The target is an archaeal peptidyl-prolyl cis-trans isomerase, an enzyme that speeds rotation about the peptide bond preceding proline. The site is built mostly from strands and loops, and mixes aromatic and aliphatic side chains with charged and polar ones. The binder is a nanobody of 117 residues.

Target sequence: MPIKKGDKIKVEYTGTLEDGKVFDTSEGKPPLEFEVGAGKIIKGFDDAVIGMEKGQEKEIKLEPKDAYGDPNPQLVKKVPKDKLPQGQDPKPGMVLALGTPDGQQIPARITEVGDNDITIDLNHPLAGKTLTFKIKVV

Starting nanobody: QVQLVESGGGLVQPGGSLRLSCAASRSISILDTVGWYRQAPGKERESVASHFYGDVTFYADSVKGRFTISRDNAKNTVYLQMNSLKPEDTAVYYCTTKHVLYVEPSWGQGTQVTVSS

This is the structural model for those sequences.
């Protein structure tokens, strides 16, 4: 029977970036199980499985609005280098763990290294990215 | 939701070791954030260890050098190796993950660790 909103389904998937690099896959792992249309999974993926049948495969391309959204510029911040842990040599692409005032730990990616500061990005790592998913209903 | 089941807690003497396990019901991606929190009686829940994308880890000062977070992607399991345990490490330990495709993090029900003579 075709998948509809409210169904609990299992899917195998592989997610790739525009350059073909795999960012996530269920290969070698249990399939992803979720309730369709419950708002628990990114919207584009959740919507794409509606109407699929068991054993069917589908390839989808999700723009940011249907995946992790556009980057939020308010989550891009400059931090003085003297606030970095000692012995760090900051480089673009490095990820830091930042403590928040409420005691949580969050990741931050360095995007620029200036003379006296660095620019960090607190956005989801896939924000602004177009994603391709190969999906198989199992 | 991703279901998380912690295990490996128990009673241990000071100076001892325990390895906590957190079995996830679904795939754990390299982009997932995983972590361990603890809550002692009468205290607020505090972050103990975190593992983020980019293979970066964080440890609370009180456990640094003694605890190690790790993960086994083939088993969908996150670990917390706890060495040189002290009575102040007594708490309920909670696993948390945010799977890359899910919009909200998942939390386990917790496992009790008691460090006592």
């Amino acid at each position: 029977m075709p998948i509809k909103k409210g169904d609990k389904i299992k899917v195998e998937y592989t997610g790739t970036l525009e350059d073909g690099k795999v960012f996530d896959t269920s290969e070698g792992k249990p399939p992803l199980e979720f309730e369709v249309g419950a708002g628990k999974i990114i919207k584009g993926f959740d919507d794409a499985v509606i109407g699929m049948e068991k054993g069917q495969e589908k390839e989808i391309k999700l723009e940011p609005k249907d995946a992790y959204g556009d980057p939020n510029p308010q989550l891009v911040k400059k931090v003085p280098k003297d606030k970095l842990p000692q012995g760090q040599d900051p480089k673009p692409g490095m990820v830091l763990a930042l403590g928040t005032p409420d005691g949580q730990q969050i990741p931050a990616r360095i995007t620029e290294v200036g003379d006296n500061d660095i620019t960090i990005d607190l956005n989801h790592p896939l924000a602004g990215k177009t994603l391709t998913f190969k999906i198989k209903v199992v | 939701q991703v279901q998380l089941v912690e295990s490996g807690g128990g009673l241990v003497q000071p100076g001892g070791s325990l390895r906590l396990s957190c079995a996830a019901s679904r795939s754990i991606s390299i982009l997932d954030t995983v972590g361990w929190y603890r809550q002692a009686p009468g205290k607020e829940r505090e972050s103990v260890a975190s593992h983020f994308y980019g293979d970066v880890t964080f440890y609370a000062d009180s456990v640094k050098g003694r605890f190690t977070i790790s993960r086994d992607n083939a088993k969908n399991t996150v670990y917390l190796q706890m060495n040189s345990l002290k009575p102040e490490d007594t708490a309920v330990y909670y696993c948390t993950t945010k799977h890359v495709l899910y919009v909200e993090p998942s939390w386990g029900q917790g496992t009790q660790v008691t460090v006592s003579s």

Nothing here is measured; all structures and outcomes are computed predictions. Numbering runs sequentially along each chain, not by an antibody scheme. Target residues are labelled as such, and all others belong to the binder. Each variant is compared with the parent sequence, meaning the best design so far.

Q: In what direction, if any, does I28F in CDR1 move binding?

A: Upward, by prediction, and I28F joins the parent sequence. Both residues hydrogen-bond to target K29 through their backbone, while R26 loses its salt bridge and other contacts with target E33. These changes do not explain the gain.

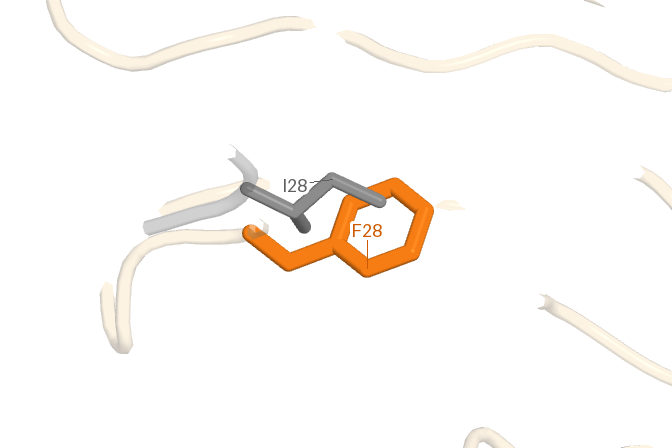
Close-up of I28F, with no target residue near enough to draw; in the close-ups, old side chains are gray, new ones orange and target residues blue. In every panel, a dashed line is a polar contact in that particular model; a bond that most other predictions lack is treated as absent in the text.

Q: Could you say whether Y53L/Y102F, in CDR2 and CDR3, is favourable for binding?

A: It is predicted to be unfavourable, so the parent sequence stands. L53 keeps target V95 and P125 but loses target P107. F102 adds contact with target F34 and K40 but, lacking a hydroxyl, gives up the hydrogen bond to the backbone of target E33. Either edit could be responsible.

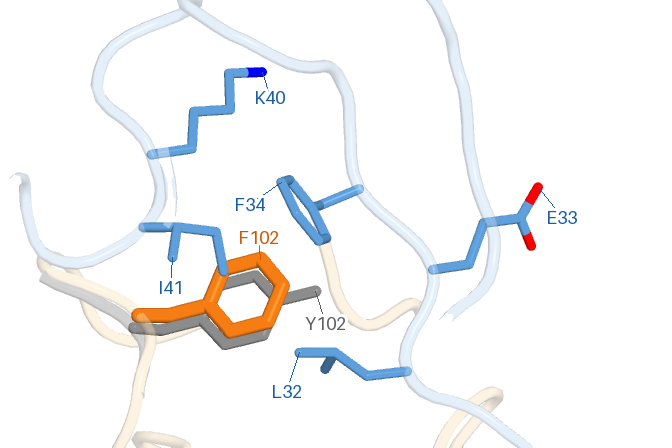
Y102F with target L32, E33, F34, K40 and I41.

Q: Is binding preserved, improved or reduced following V100I in CDR3?

A: Predicted binding is roughly preserved, and V100 stays. Isoleucine retains the contact with target D24 and the backbone hydrogen bond to target Y68, and adds packing against target Y68, H124 and L126. Meanwhile L31 loses target F23, which may offset the additions.

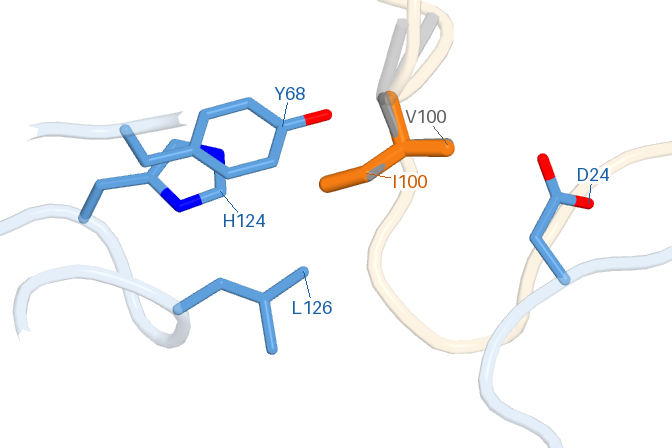
V100I with target D24, Y68, H124 and L126.

Q: How does V34A in CDR1 change affinity?

A: It is expected to raise it, and V34A is carried forward. Neither residue makes steady contact with the target, and Y102 loses its hydrogen bond to target E33. The contacts offer no explanation, though an indirect effect on loop position is possible.

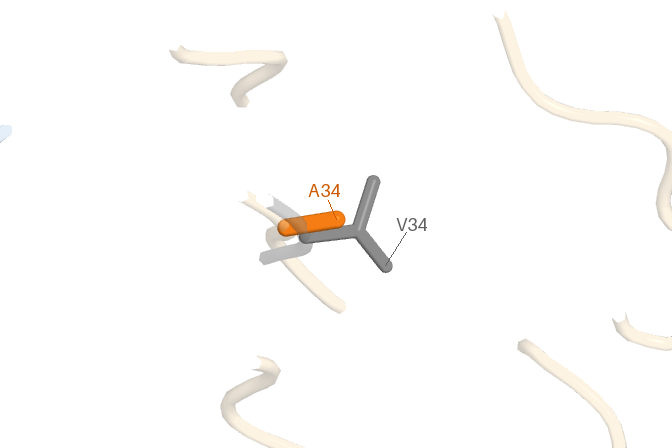
V34A, with no target residue near enough to draw.

Q: Which way, if any, does Y102M move binding?

A: Downward in the model, so Y102 remains. Tyrosine rests against target L32 and I41, whereas methionine only grazes these and their neighbours. A flexible chain probably covers this hydrophobic patch less well than a flat ring.

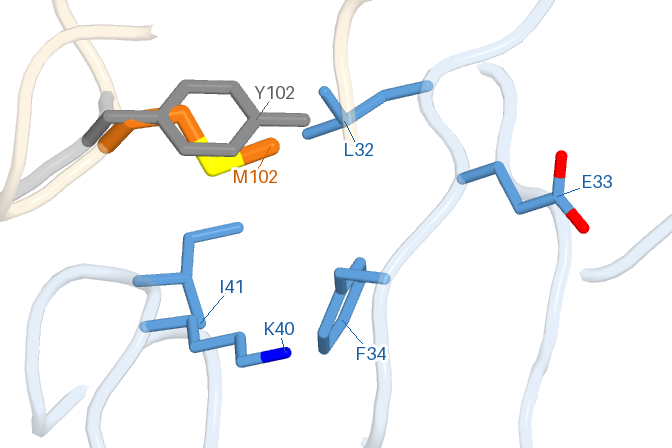
Y102M with target L32, E33, F34, K40 and I41.

Q: Is S29K in CDR1 a favourable edit?

A: No, it is predicted to be strongly unfavourable and is dropped. Serine sits against target D24, while lysine merely brushes target F23, D24 and T25 and forms no salt bridge. The long side chain may fit poorly here despite its complementary charge.

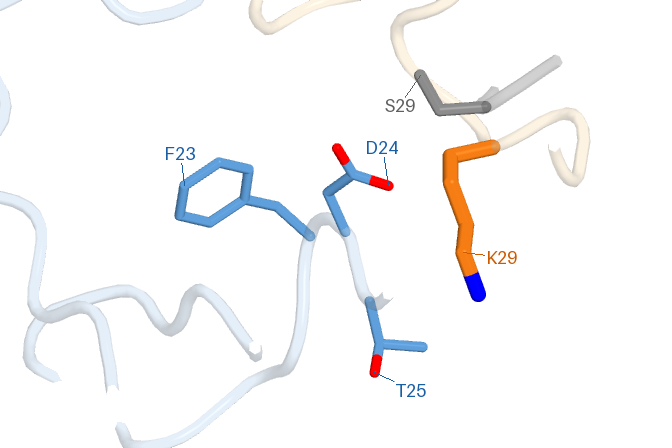
S29K with target F23, D24 and T25.

Q: Does F52V/V100M, in CDR2 and CDR3, preserve, improve or reduce binding?

A: It reduces predicted binding, and neither edit is kept. F52 lies across target A97, Q105, I106 and P107, but valine scarcely reaches the proline. M100 holds its backbone hydrogen bond and adds packing with target F23 and Y68. Losing the ring at 52 is a plausible cause, although this variant does not separate the edits.

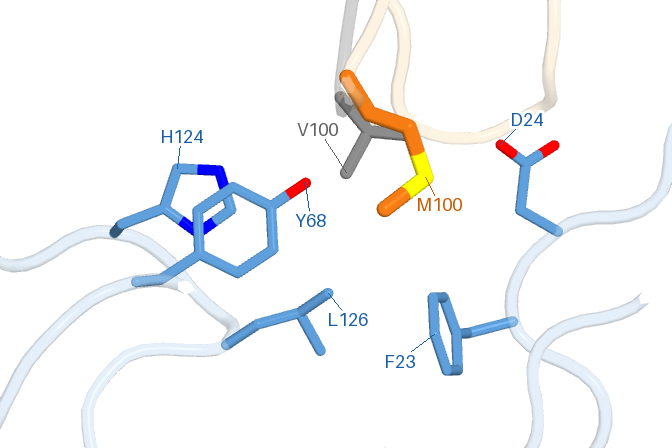
V100M with target F23, D24, Y68, H124 and L126.

Q: What does F52Y/L101G, in CDR2 and CDR3, do to affinity?

A: It lowers predicted affinity sharply, and the parent sequence stands. L101 normally nestles among target Y13, I42, F45 and F133, with a backbone hydrogen bond to target I42. The variant cannot be placed reliably on the target, so its contacts are unknown. Glycine probably removes a hydrophobic anchor, but F52Y may contribute too.

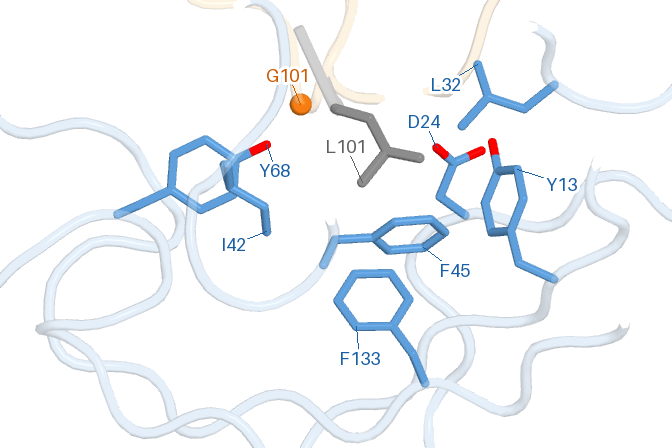
L101G with target Y13, D24, L32, I42, F45, Y68 and F133.

Q: In what direction, if any, does S27D in CDR1 shift binding?

A: Downward, as computed, so the edit is set aside. Like serine, aspartate touches target K29, and no salt bridge appears despite the opposite charges. The unchanged contacts leave the decline unexplained.

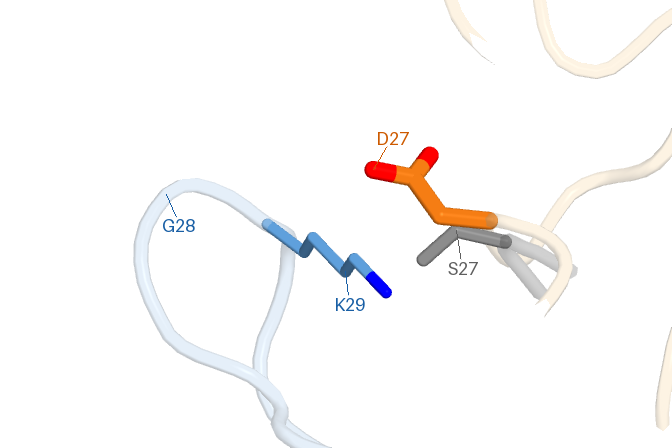
S27D with target G28 and K29.

Q: Would you call Y102L favourable for binding?

A: No, the prediction is strongly unfavourable, and tyrosine stays. Leucine keeps target I41 but loses target L32. Together with Y102M, this suggests that hydrophobicity alone is insufficient and that the ring's shape and reach matter.

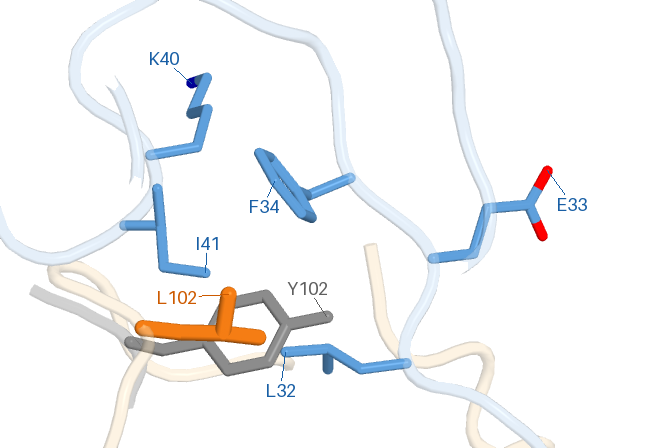
Y102L with target L32, E33, F34, K40 and I41.

Q: Is binding preserved, improved or reduced after L31V in CDR1?

A: It is about preserved in the model, and the parent sequence retains L31. Both side chains meet target P125 and L126, so a smaller aliphatic residue seems adequate. Elsewhere, I30 gains a backbone hydrogen bond with target F23 and Y53 loses target V95.

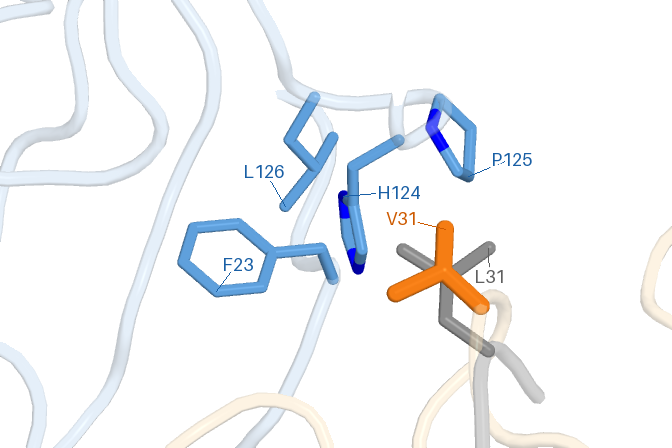
L31V with target F23, H124, P125 and L126.

Q: How does S27W/F58G, in CDR1 and CDR2, change affinity?

A: It raises predicted affinity greatly, and both edits enter the parent sequence. Where serine touches only target K29, tryptophan spreads over target Y13, S26, K29, P30 and P31. G58 largely gives up the phenylalanine's contacts with target A97 and Q105, while V56 gains target L96 and A97, and framework Y37 hydrogen-bonds to target Q104. The broad indole ring could help, as could the room freed at 58, but neither edit is tested alone.

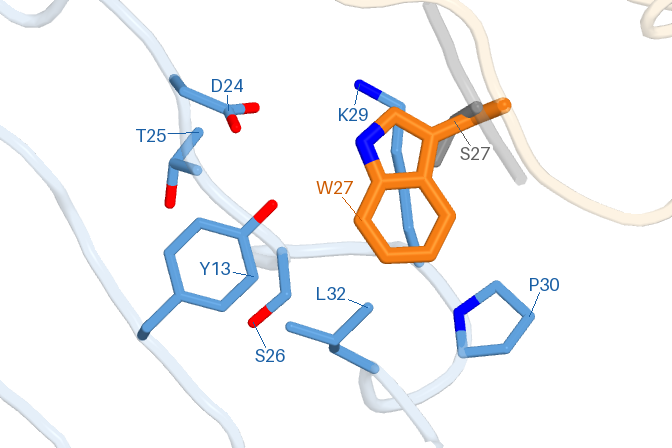
S27W with target Y13, D24, T25, S26, K29, P30 and L32.

Q: Which way, if any, does L101Y shift binding?

A: Downward, by prediction, so L101 stays. Tyrosine keeps the leucine's contacts, reaches target L32 and I41, and hydrogen-bonds to target D24, which V100 no longer touches. A longer contact list need not mean a better fit: this largely hydrophobic pocket may accommodate a bulkier, more polar residue poorly.

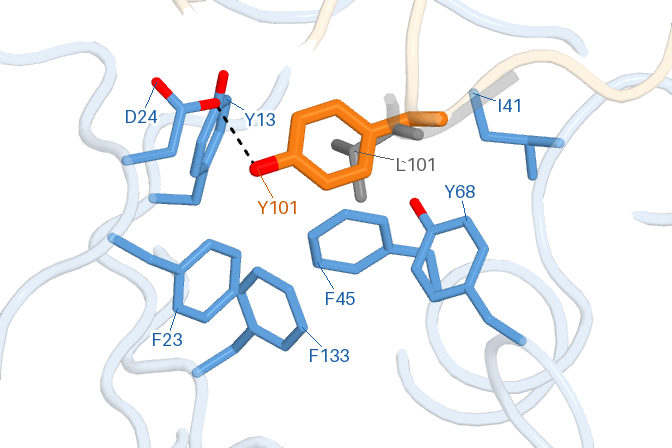
L101Y with target Y13, F23, D24, I41, F45, Y68 and F133.

Q: Could you say whether F52N favours binding?

A: It is modelled as unfavourable and is not adopted. Asparagine keeps target P107 but loses target A97, Q105 and I106, and the hydrogen bond from Y37 to target Q104 disappears. A small polar side chain seems unable to cover this strand surface.

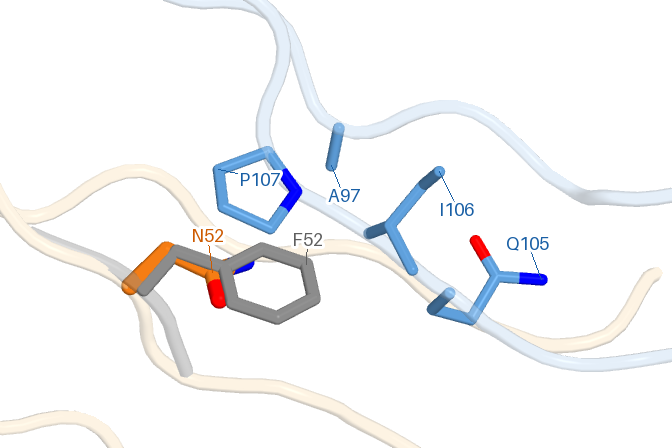
F52N with target A97, Q105, I106 and P107.

Q: Does F52H leave binding preserved, improved or reduced?

A: Reduced, in the prediction, and F52 remains. Histidine contacts target I106 and P107 but misses target A97 and Q105. Its smaller, more polar ring appears to be an incomplete substitute for phenylalanine.

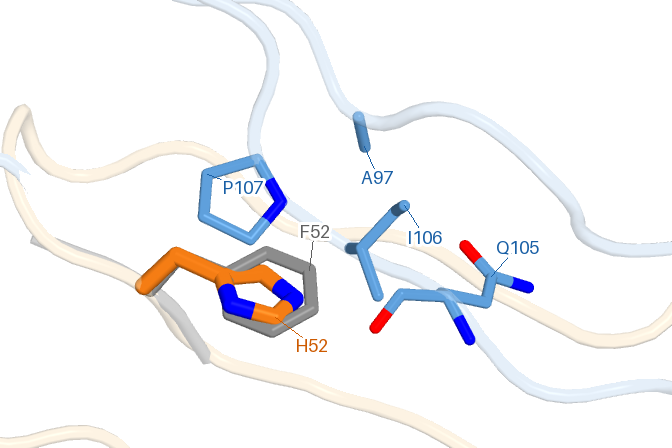
F52H with target A97, Q105, I106 and P107.

Q: What does S29W/F52Y do to affinity?

A: It is expected to lower it greatly, and neither edit is kept. W29 lies against target D24, T25 and K29 but lacks the serine's hydrogen bond to target D24, and W27 loses target S26. Y52 hydrogen-bonds to the backbone of target Q105 and I106 but loses target A97. Crowding at 29 would agree with S29K, yet both variants containing F52Y fare very poorly, so the cause remains open.

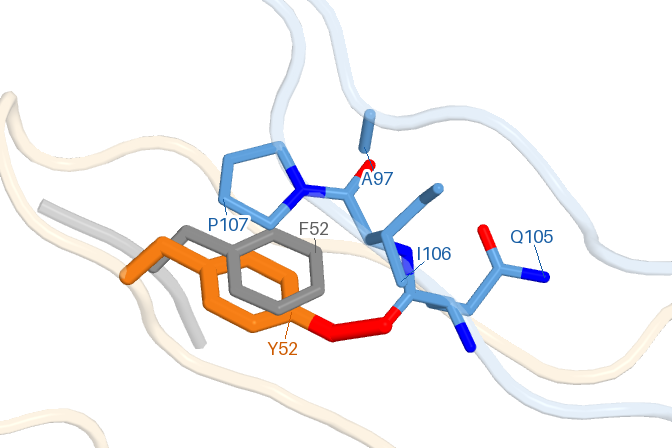
F52Y with target A97, Q105, I106 and P107.

The best design overall carries S27W/I28F/V34A/F58G. It is predicted to bind far better than the starting nanobody, and its interface is modelled with confidence.

Final sequence: QVQLVESGGGLVQPGGSLRLSCAASRWFSILDTAGWYRQAPGKERESVASHFYGDVTGYADSVKGRFTISRDNAKNTVYLQMNSLKPEDTAVYYCTTKHVLYVEPSWGQGTQVTVSS

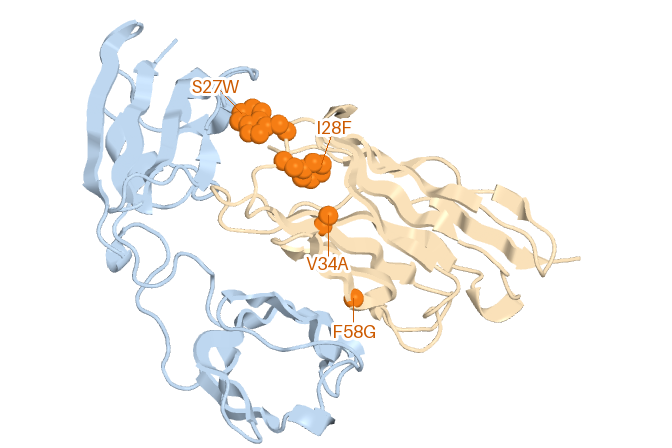
The whole final complex, with the target pale blue, the binder pale orange and side chains that differ from the start shown as orange spheres.

For this target, the predictions favour hydrophobic side chains sized to each patch. In CDR3, that means leucine at 101 in the pocket of target Y13, I42, F45 and F133, and tyrosine at 102 against target L32 and I41. The backbones of V100, L101 and V103 hydrogen-bond to target Y68, I42 and K40, respectively. In CDR2, phenylalanine at 52 covers target A97 and Q105 to P107, with Y53 alongside. In CDR1, a small serine suits 29, next to target D24. Tryptophan at 27 and glycine at 58 are favoured as a pair, while F28 and A34 help for reasons the contacts do not show.

The conservative edits L31V and V100I are tolerated without predicted benefit. The predictions argue against long or bulky residues at 29, aspartate at 27, smaller or more polar residues at 52, tyrosine and probably glycine at 101, and methionine or leucine in place of the ring at 102.